The target is a MarR family transcriptional regulator: MSAPADGGHPWEVWRLFFETSARLTTEIEARLKEHGCSLMDYQVLLLLREAPGHRLRMGELAQRLVFSPSRLSYQIGVLERRGWVRRRRCTEDGRGLEAELTDEGLRAFRRLRPAHARDVEELFLSTLHDDDAERLRAVMERLAHRLGQ

The starting nanobody, numbered sequentially along its chain, is: QVQLVESGGGVVQTGDSLMLSCTVSGHTFRLYNLGWFRQTPRKQREFVAAIGARDDSTIYGNSVKGRFTVSRDNAKNMVYLRMNSLKPEDTAVYFCAVSVYSLSGDIEEEDFAYWGQGTQVTVSS

Co-folded model of the target and the binder:
Amino acid sequence: MSAPADGGHPWEVWRLFFETSARLTTEIEARLKEHGCSLMDYQVLLLLREAPGHRLRMGELAQRLVFSPSRLSYQIGVLERRGWVRRRRCTEDGRGLEAELTDEGLRAFRRLRPAHARDVEELFLSTLHDDDAERLRAVMERLAHRLGQ
Amino acid sequence: QVQLVESGGGVVQTGDSLMLSCTVSGHTFRLYNLGWFRQTPRKQREFVAAIGARDDSTIYGNSVKGRFTVSRDNAKNMVYLRMNSLKPEDTAVYFCAVSVYSLSGDIEEEDFAYWGQGTQVTVSS
Repeated sequence: MSAPADGGHPWEVWRLFFETSARLTTEIEARLKEHGCSLMDYQVLLLLREAPGHRLRMGELAQRLVFSPSRLSYQIGVLERRGWVRRRRCTEDGRGLEAELTDEGLRAFRRLRPAHARDVEELFLSTLHDDDAERLRAVMERLAHRLGQ
Repeated sequence: QVQLVESGGGVVQTGDSLMLSCTVSGHTFRLYNLGWFRQTPRKQREFVAAIGARDDSTIYGNSVKGRFTVSRDNAKNMVYLRMNSLKPEDTAVYFCAVSVYSLSGDIEEEDFAYWGQGTQVTVSS
């Protein structure tokens, strides 16, 4: 396979990736906002839903989201005011805090999860040929490895 | 956009076998994880079986494990549920469904984005 002749081809691939990913993220965010939810809100709800008892220590949650403690505290505050999450003392030591999904939060997540999946399918998956998914996986796995993932 | 159509339901006797089929629209079928759920009146949908996109791994609900087999045919865009040793308790509307998420042990309705209209299976005593 011959290399591209112009010096702009690799740069154009990068530009396309960066700009298109940003536009996709913006569109996904807009779709979630129609349900009253930011993408960051959704990611918090997802992690709590997946966790045993639908709760995680605040430190663990910050680590998994790659948030600073202050960023997480702000985000949890937003979700608490919505009634979707509550803070509680950790049952084991009584001094640490956990975030826990409320019954309202669980109901919201059960509505949001399939809606978000439909948006991802419509906006992203539907554009792939069968081979594209495997090729994209290989490229993204190499990038993730480079970034220490 | 993704449309699912079940077929193969009907009335059978206890102990009989039946095979359900589901046709799934779209050129991305092989990327989907596929599942079967069932519903009786007054109950939430119950997970029956699922089959994965990449490795065809299967997961079964406890009440059907050992009796039911899920399979897929990527060339035909079809998912199947073979139901053996049917019991009156298996009487339900059966739905096929598409998930775009990785499936793990605790399969829930919210993991599935698109659903068929369902097909009735009735098992007479």

All structures and effects described here come from computational predictions, not from measurements.

The first mutant of the nanobody combines R30Q in CDR1 with E110Q, D111N and F112L in CDR3. One would expect it to bind far more weakly than the starting design, which remains the incumbent. In that design, E110 forms salt bridges with target R49 and R110, D111 pairs with target R113, and R30 hydrogen-bonds to the backbone of target D130. Neutralizing both acids beside so many arginines may be costly, but the mutant cannot be placed reliably, and no single swap can be blamed.

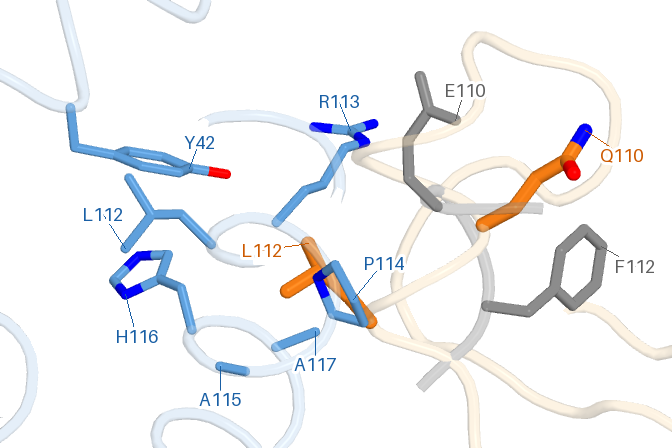
E110Q and F112L laid onto the incumbent's pose, with old side chains gray, new ones orange and target residues, including R113, P114 and A117, blue. Here and below, any dashes link polar atoms that lie close in one sampled model; the description keeps to bonds found in a majority of the models.

The next mutant joins R54E in CDR2 to E110L, F112L and A113W. Its predicted effect is to reduce binding sharply relative to the incumbent. R54E ought to relieve a like-charge approach to target R137, yet no convincing complex emerges. Binder A113 lies against target A117, with its backbone bonded to target R118, so there may be little room for tryptophan.

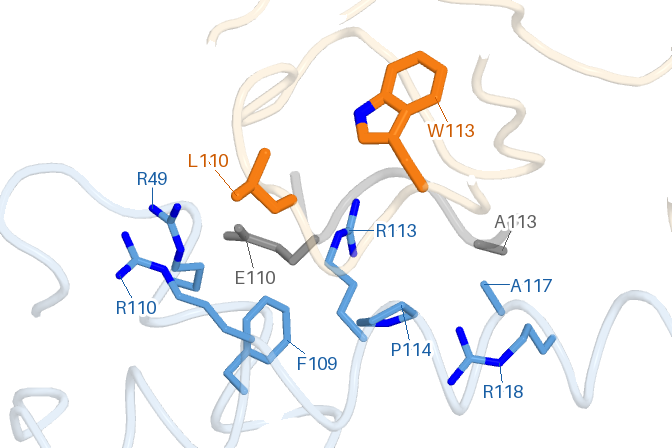
E110L and A113W laid onto the incumbent's pose, near target R49, R110, A117 and R118.

Judged against the incumbent, the combination of R30K, E110S, D111E and Y114N confers greatly diminished predicted binding. The swaps at binder positions 30 and 111 preserve charge, whereas Y114N removes a CDR3 ring that rests on target R118 and E121 and hydrogen-bonds to the latter. That loss is a plausible cause, though the unresolved pose leaves the question open.

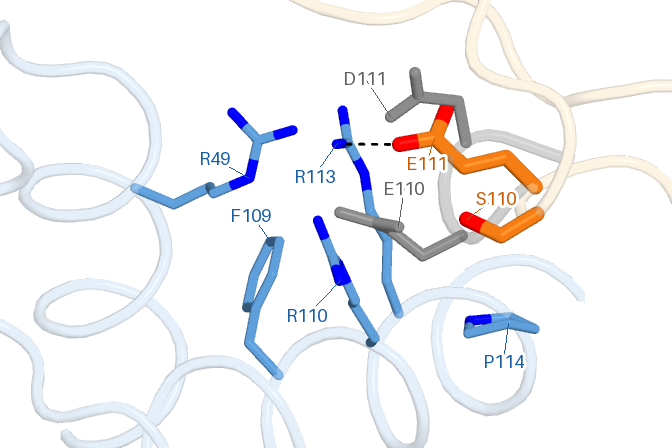
E110S and D111E beside target R49, R110 and R113.

With Y114L alone, the nanobody is modelled to engage the target far less strongly than the incumbent does. This one swap is enough to leave it without a well-defined binding mode. Leucine is hydrophobic, but it has neither a flat face to lay against target R118 and E121 nor a hydroxyl for the carboxylate, so the site seems to need more than nonpolar bulk.

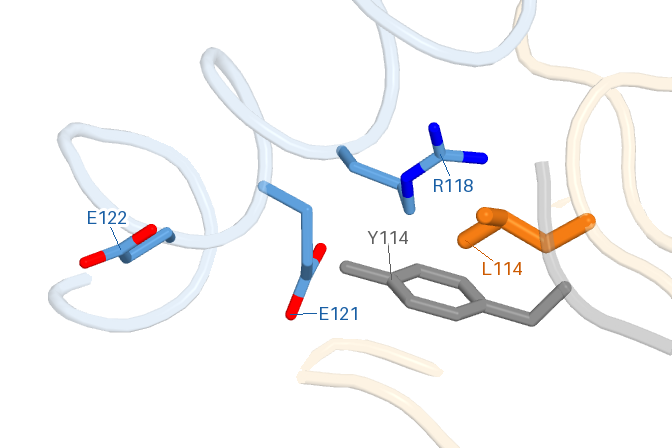
Y114L beside target R118, E121 and E122.

A mutant carrying R30N, L31I, V100D and Y114D is predicted to bind less avidly than the incumbent. It docks differently. Binder V100, in CDR3, originally sits against target A117, E121 and L125, whereas D100 pairs with target R113. Neither I31 nor D114 keeps a stable contact, and N30 only grazes target L125. The new salt bridge apparently cannot repay the lost packing.

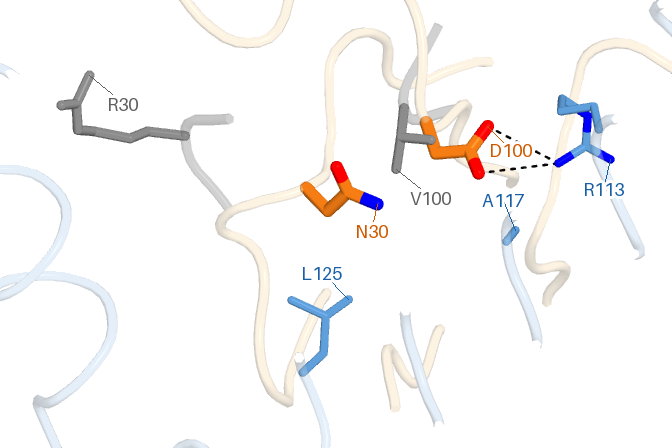
V100D and R30N near target R113, A117 and L125, with the incumbent laid onto the new pose.

Next come H27Y and Y32F in CDR1, together with F112E and Y114K. One would expect much weaker binding than the incumbent's. The swaps replace the histidine that bonds to the backbone of target S126 and L128, and both tyrosines that bond to target E121. With no dependable structure for the mutant, these losses cannot be weighed separately.

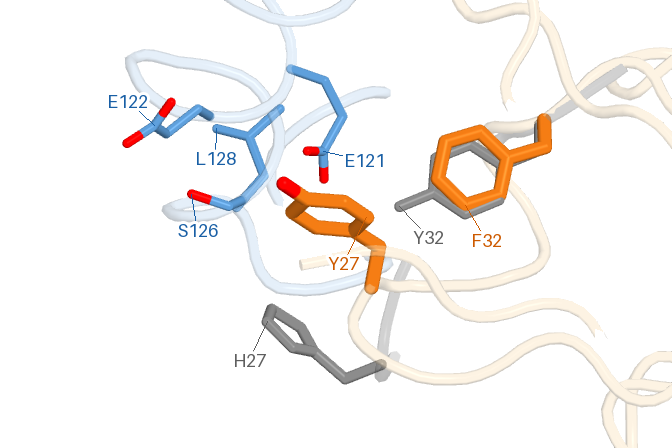
H27Y and Y32F laid onto the incumbent's pose, near target E121, S126 and L128.

What R30E with Y114L does to computed binding, relative to the incumbent, is reduce it severely. Again the nanobody finds no clear placement. A glutamate near target D130 could be repelled, but Y114L is so damaging by itself that we learn little about binder position 30.

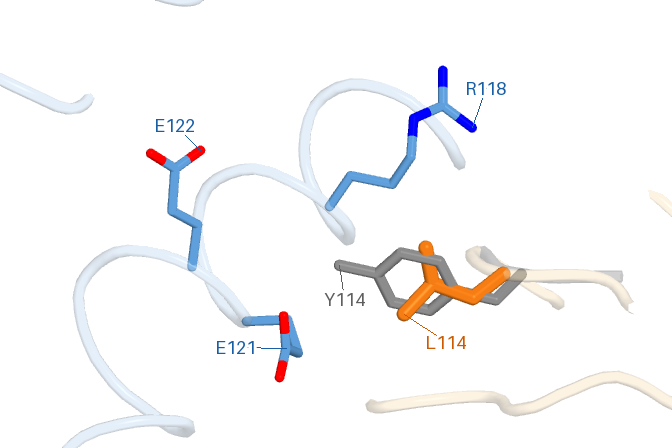
Y114L in the double mutant, with target R118, E121 and E122.

Set against the incumbent, R54T, F112R, A113T and Y114L together confer much poorer predicted binding. The pose is uncertain, and the missing tyrosine would be explanation enough. Removing the arginine near target R137 and putting a branched side chain beside target A117 bring no evident rescue.

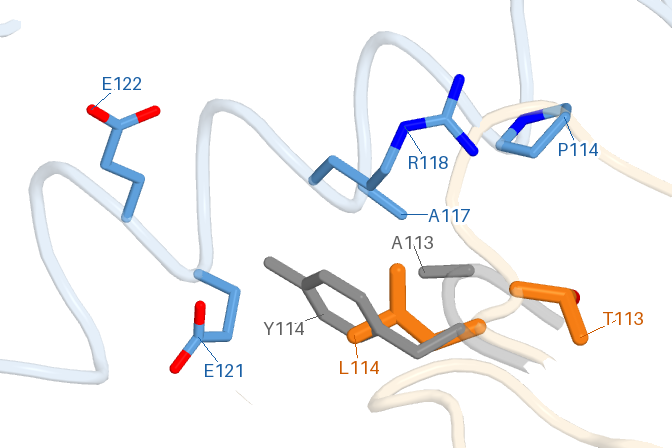
A113T and Y114L laid onto the incumbent's pose, near target A117, R118 and E121.

The mutant with R54A, V100F, E110I and Y114H is predicted to engage the target less strongly than the incumbent. H114 still bonds to target E121 but no longer lies on R118, and F100 keeps target E121 and L125 while giving up A117. I110 rests on target R110, and the neighbouring acids take over its salt bridges, binder E108 reaching target R110 and binder D111 reaching target R49. However, hydrogen bonds from binder H27, Y32 and A113 to target S126, E121 and R118, respectively, disappear, which suggests a poorer overall fit.

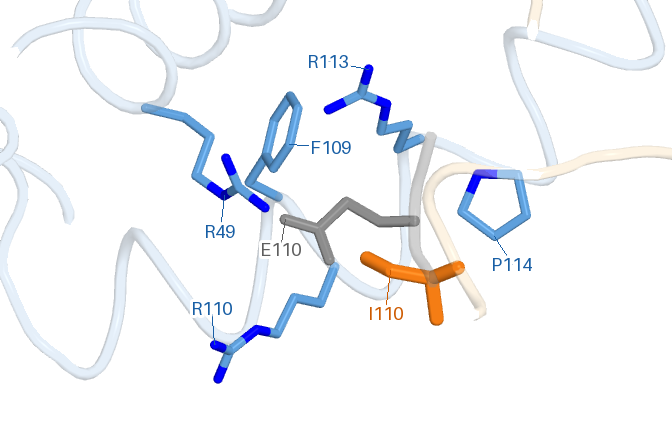
E110I beside target R49, R110 and R113.

Combining R30Q, L31F, Y101L and F112A is expected to make the nanobody bind far less avidly than the incumbent. Y101, in CDR3, normally lies across target R113 and A117 and hydrogen-bonds to their backbone and to target Y42. Leucine probably cannot fill that role, and phenylalanine may crowd the spot where L31 meets target A133. There is no trustworthy pose to confirm either idea.

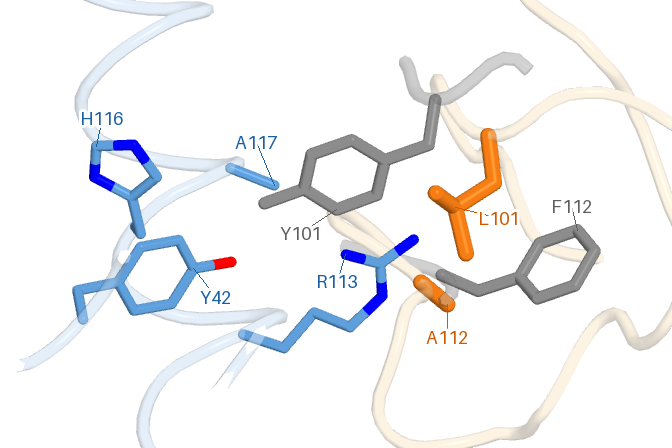
Y101L and F112A laid onto the incumbent's pose, near target Y42, R113, H116 and A117.

Now take E110S by itself. One would expect this mutant to bind more tightly than the incumbent. Serine gives up the salt bridges to target R49 and R110 but still nestles against R110, while binder E108, already paired with target R49, picks up R110 too. Perhaps one acid serves these arginines better when its neighbour is small and neutral. The swap is carried forward, and its earlier appearance in a losing combination shows how easily a useful change can be masked.

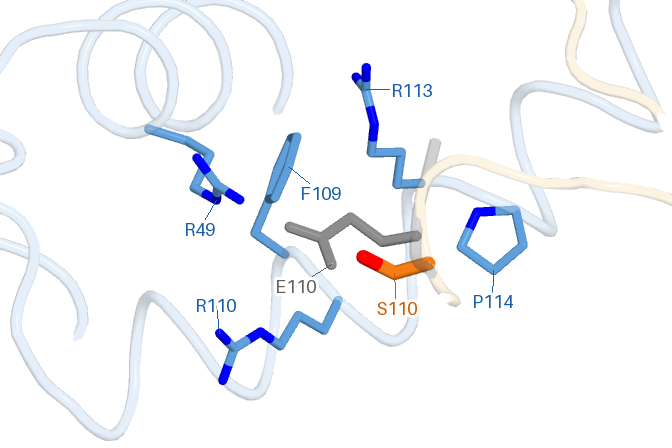
E110S beside target R49, R110 and R113.

On that background come R54Q and V100I. Their computed effect, relative to the incumbent, is to improve binding. Glutamine removes the positive charge next to target R137 and now merely brushes it. Isoleucine keeps valine's contacts with target A117, E121 and L125 and, being a carbon longer, also reaches V120. Less repulsion and fuller packing are both reasonable explanations, and the pair cannot be separated. Both pass into the new incumbent.

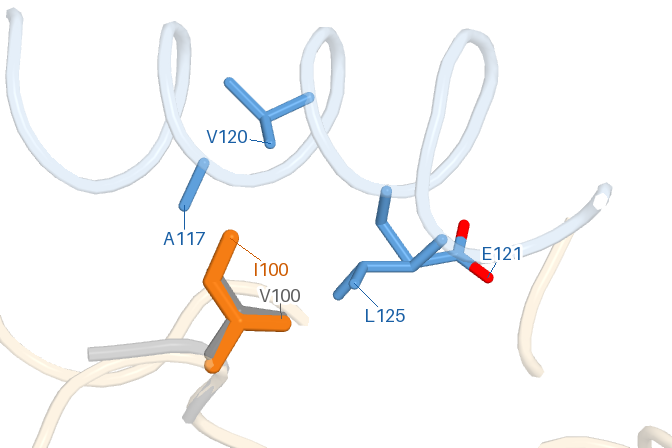
V100I among target A117, V120, E121 and L125.

Judged against this incumbent, T28N in CDR1 confers essentially no change in predicted binding. Threonine only skims the surface, whereas asparagine hydrogen-bonds to the backbone of target L125 and L128, and binder H27 gains a bond to target H129. Meanwhile binder A113 comes off target A117, and Y114 loses its bond to target E121. The gains in CDR1 appear to cancel against the losses in CDR3, and the incumbent stays as it is.

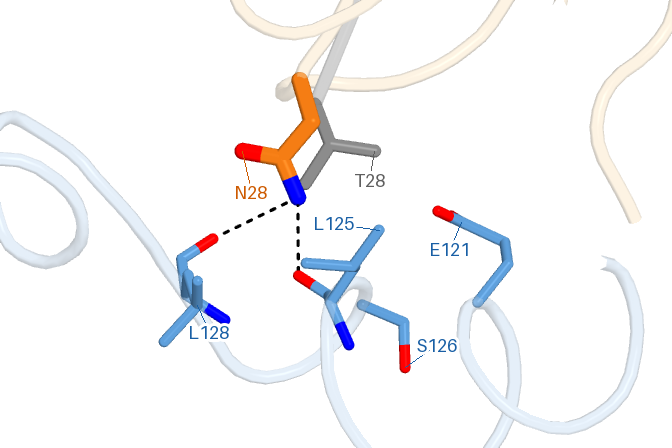
T28N beside target L125, S126 and L128.

With H27T, T28V, R30I and Y32R, all in CDR1, the nanobody is modelled to engage the target much less strongly than the incumbent. Target E121 gains a hydrogen bond from T27 and a salt bridge from R32, but loses its bond to binder Y114. Gone too are the bonds from H27 to the backbone of target S126 and L128, and from R30 to that of target D130, along with the salt bridge R30 makes to target E134 in the incumbent. Gathering partners around one glutamate seems a poor exchange for holding this target loop.

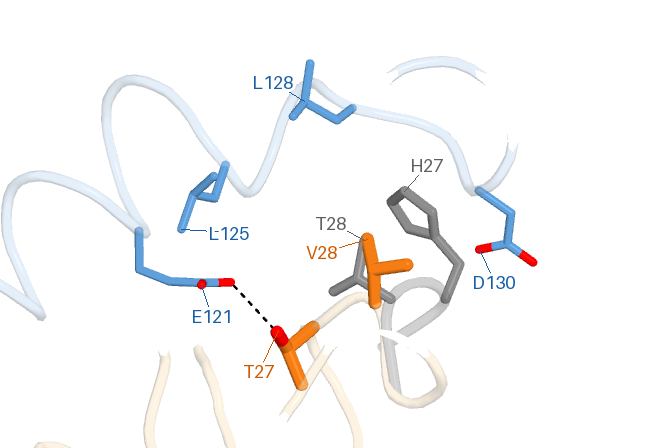
H27T and T28V near target E121, L125, L128 and D130, with the incumbent laid onto the new pose.

In CDR3, the set I100M, Y101R, A113L and Y114T is predicted to give far less avid binding than the incumbent's. All four original residues lie against the target helix running through A117 and E121, and without them no credible complex forms. Both aromatic rings are lost, and R101 would bring positive charge toward target R113. Either change could contribute.

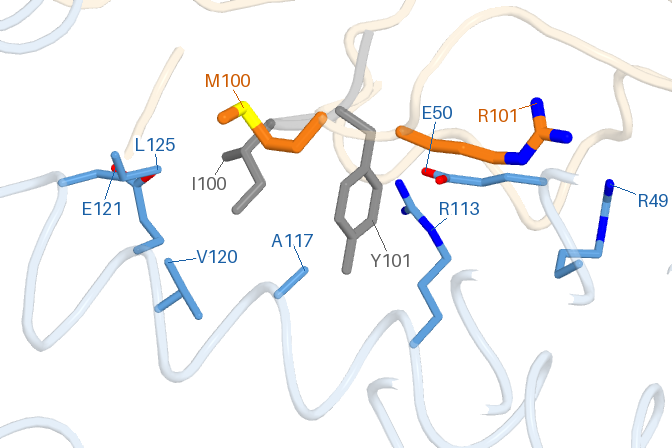
Y101R and I100M with target R49, R113, A117, V120 and L125.

Another mutant brings together T28N, Y32F and N33T in CDR1 and G52Q in CDR2. One would expect it to bind more tightly than the incumbent, which it replaces. N28 again bonds to the backbone of target L125 and L128, and H27 to target H129. F32 stays against target E121 without the hydroxyl's hydrogen bond, and Y101 loses its bond to the backbone of target R113. Binder positions 33 and 52 make no lasting contact before or after, though they might influence loop shape. Since T28N alone is neutral, the contacts do not fully explain the gain.

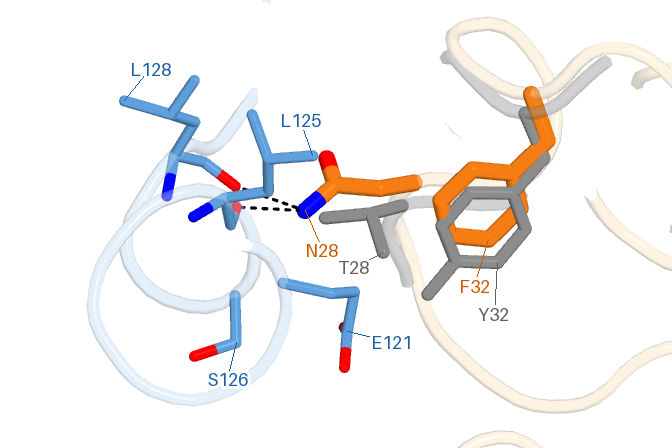
T28N and Y32F beside target E121, L125, S126 and L128.

Adding Y101L and F112D to this incumbent is predicted to reduce binding greatly. The mutant has no settled pose. It lacks the ring that covers target R113 and A117, and although binder F112 hardly reaches target P114, it may support CDR3 from within in a way aspartate cannot. Either swap could be responsible.

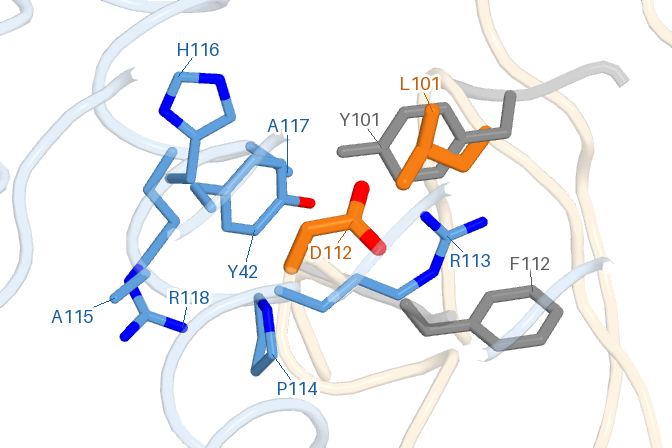
Y101L and F112D laid onto the incumbent's pose, near target Y42, R113, P114 and A117.

The best design overall carries T28N, Y32F, N33T, G52Q, R54Q, V100I and E110S, and is predicted to bind far better than the starting nanobody. Its sequence is: QVQLVESGGGVVQTGDSLMLSCTVSGHNFRLFTLGWFRQTPRKQREFVAAIQAQDDSTIYGNSVKGRFTVSRDNAKNMVYLRMNSLKPEDTAVYFCAVSIYSLSGDIEESDFAYWGQGTQVTVSS

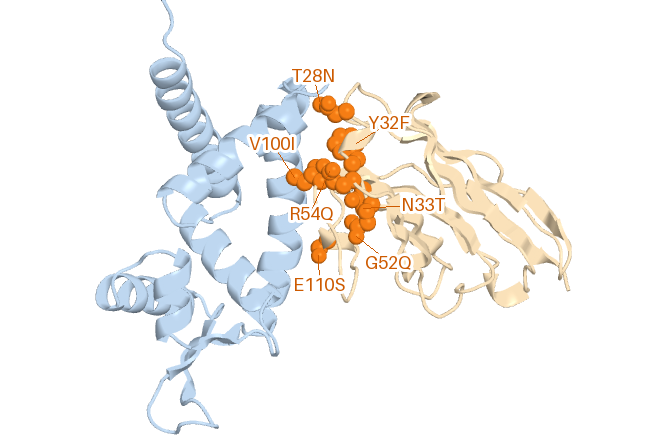
The whole final complex, with the target pale blue, the binder pale orange and side chains that differ from the start as orange spheres.

What the predictions favor against this target is, first, a CDR3 fitted closely to the helical surface from target R113 to L125. That means a branched aliphatic residue at binder position 100, with isoleucine reaching target V120, a small residue at 113, and tyrosines at 101 and 114. The evidence is cleanest for Y114, where leucine alone is predicted to be very damaging. Facing target R49, R110 and R113, the predictions favor acids at binder positions 108 and 111, with serine rather than glutamate at 110.

In CDR1 they favor side chains that can hydrogen-bond to the target backbone from L125 to D130, namely H27, N28 and R30, the last also pairing with target E134. The best model also has L31 against target A133, an aromatic ring at 32 against target E121, and a neutral residue at 54 near target R137. The changes to avoid, mostly inferred from combined swaps, are replacing Y101 or Y114, putting charge at 100, enlarging 113, disturbing F112 and stripping CDR1 of its hydrogen-bond donors.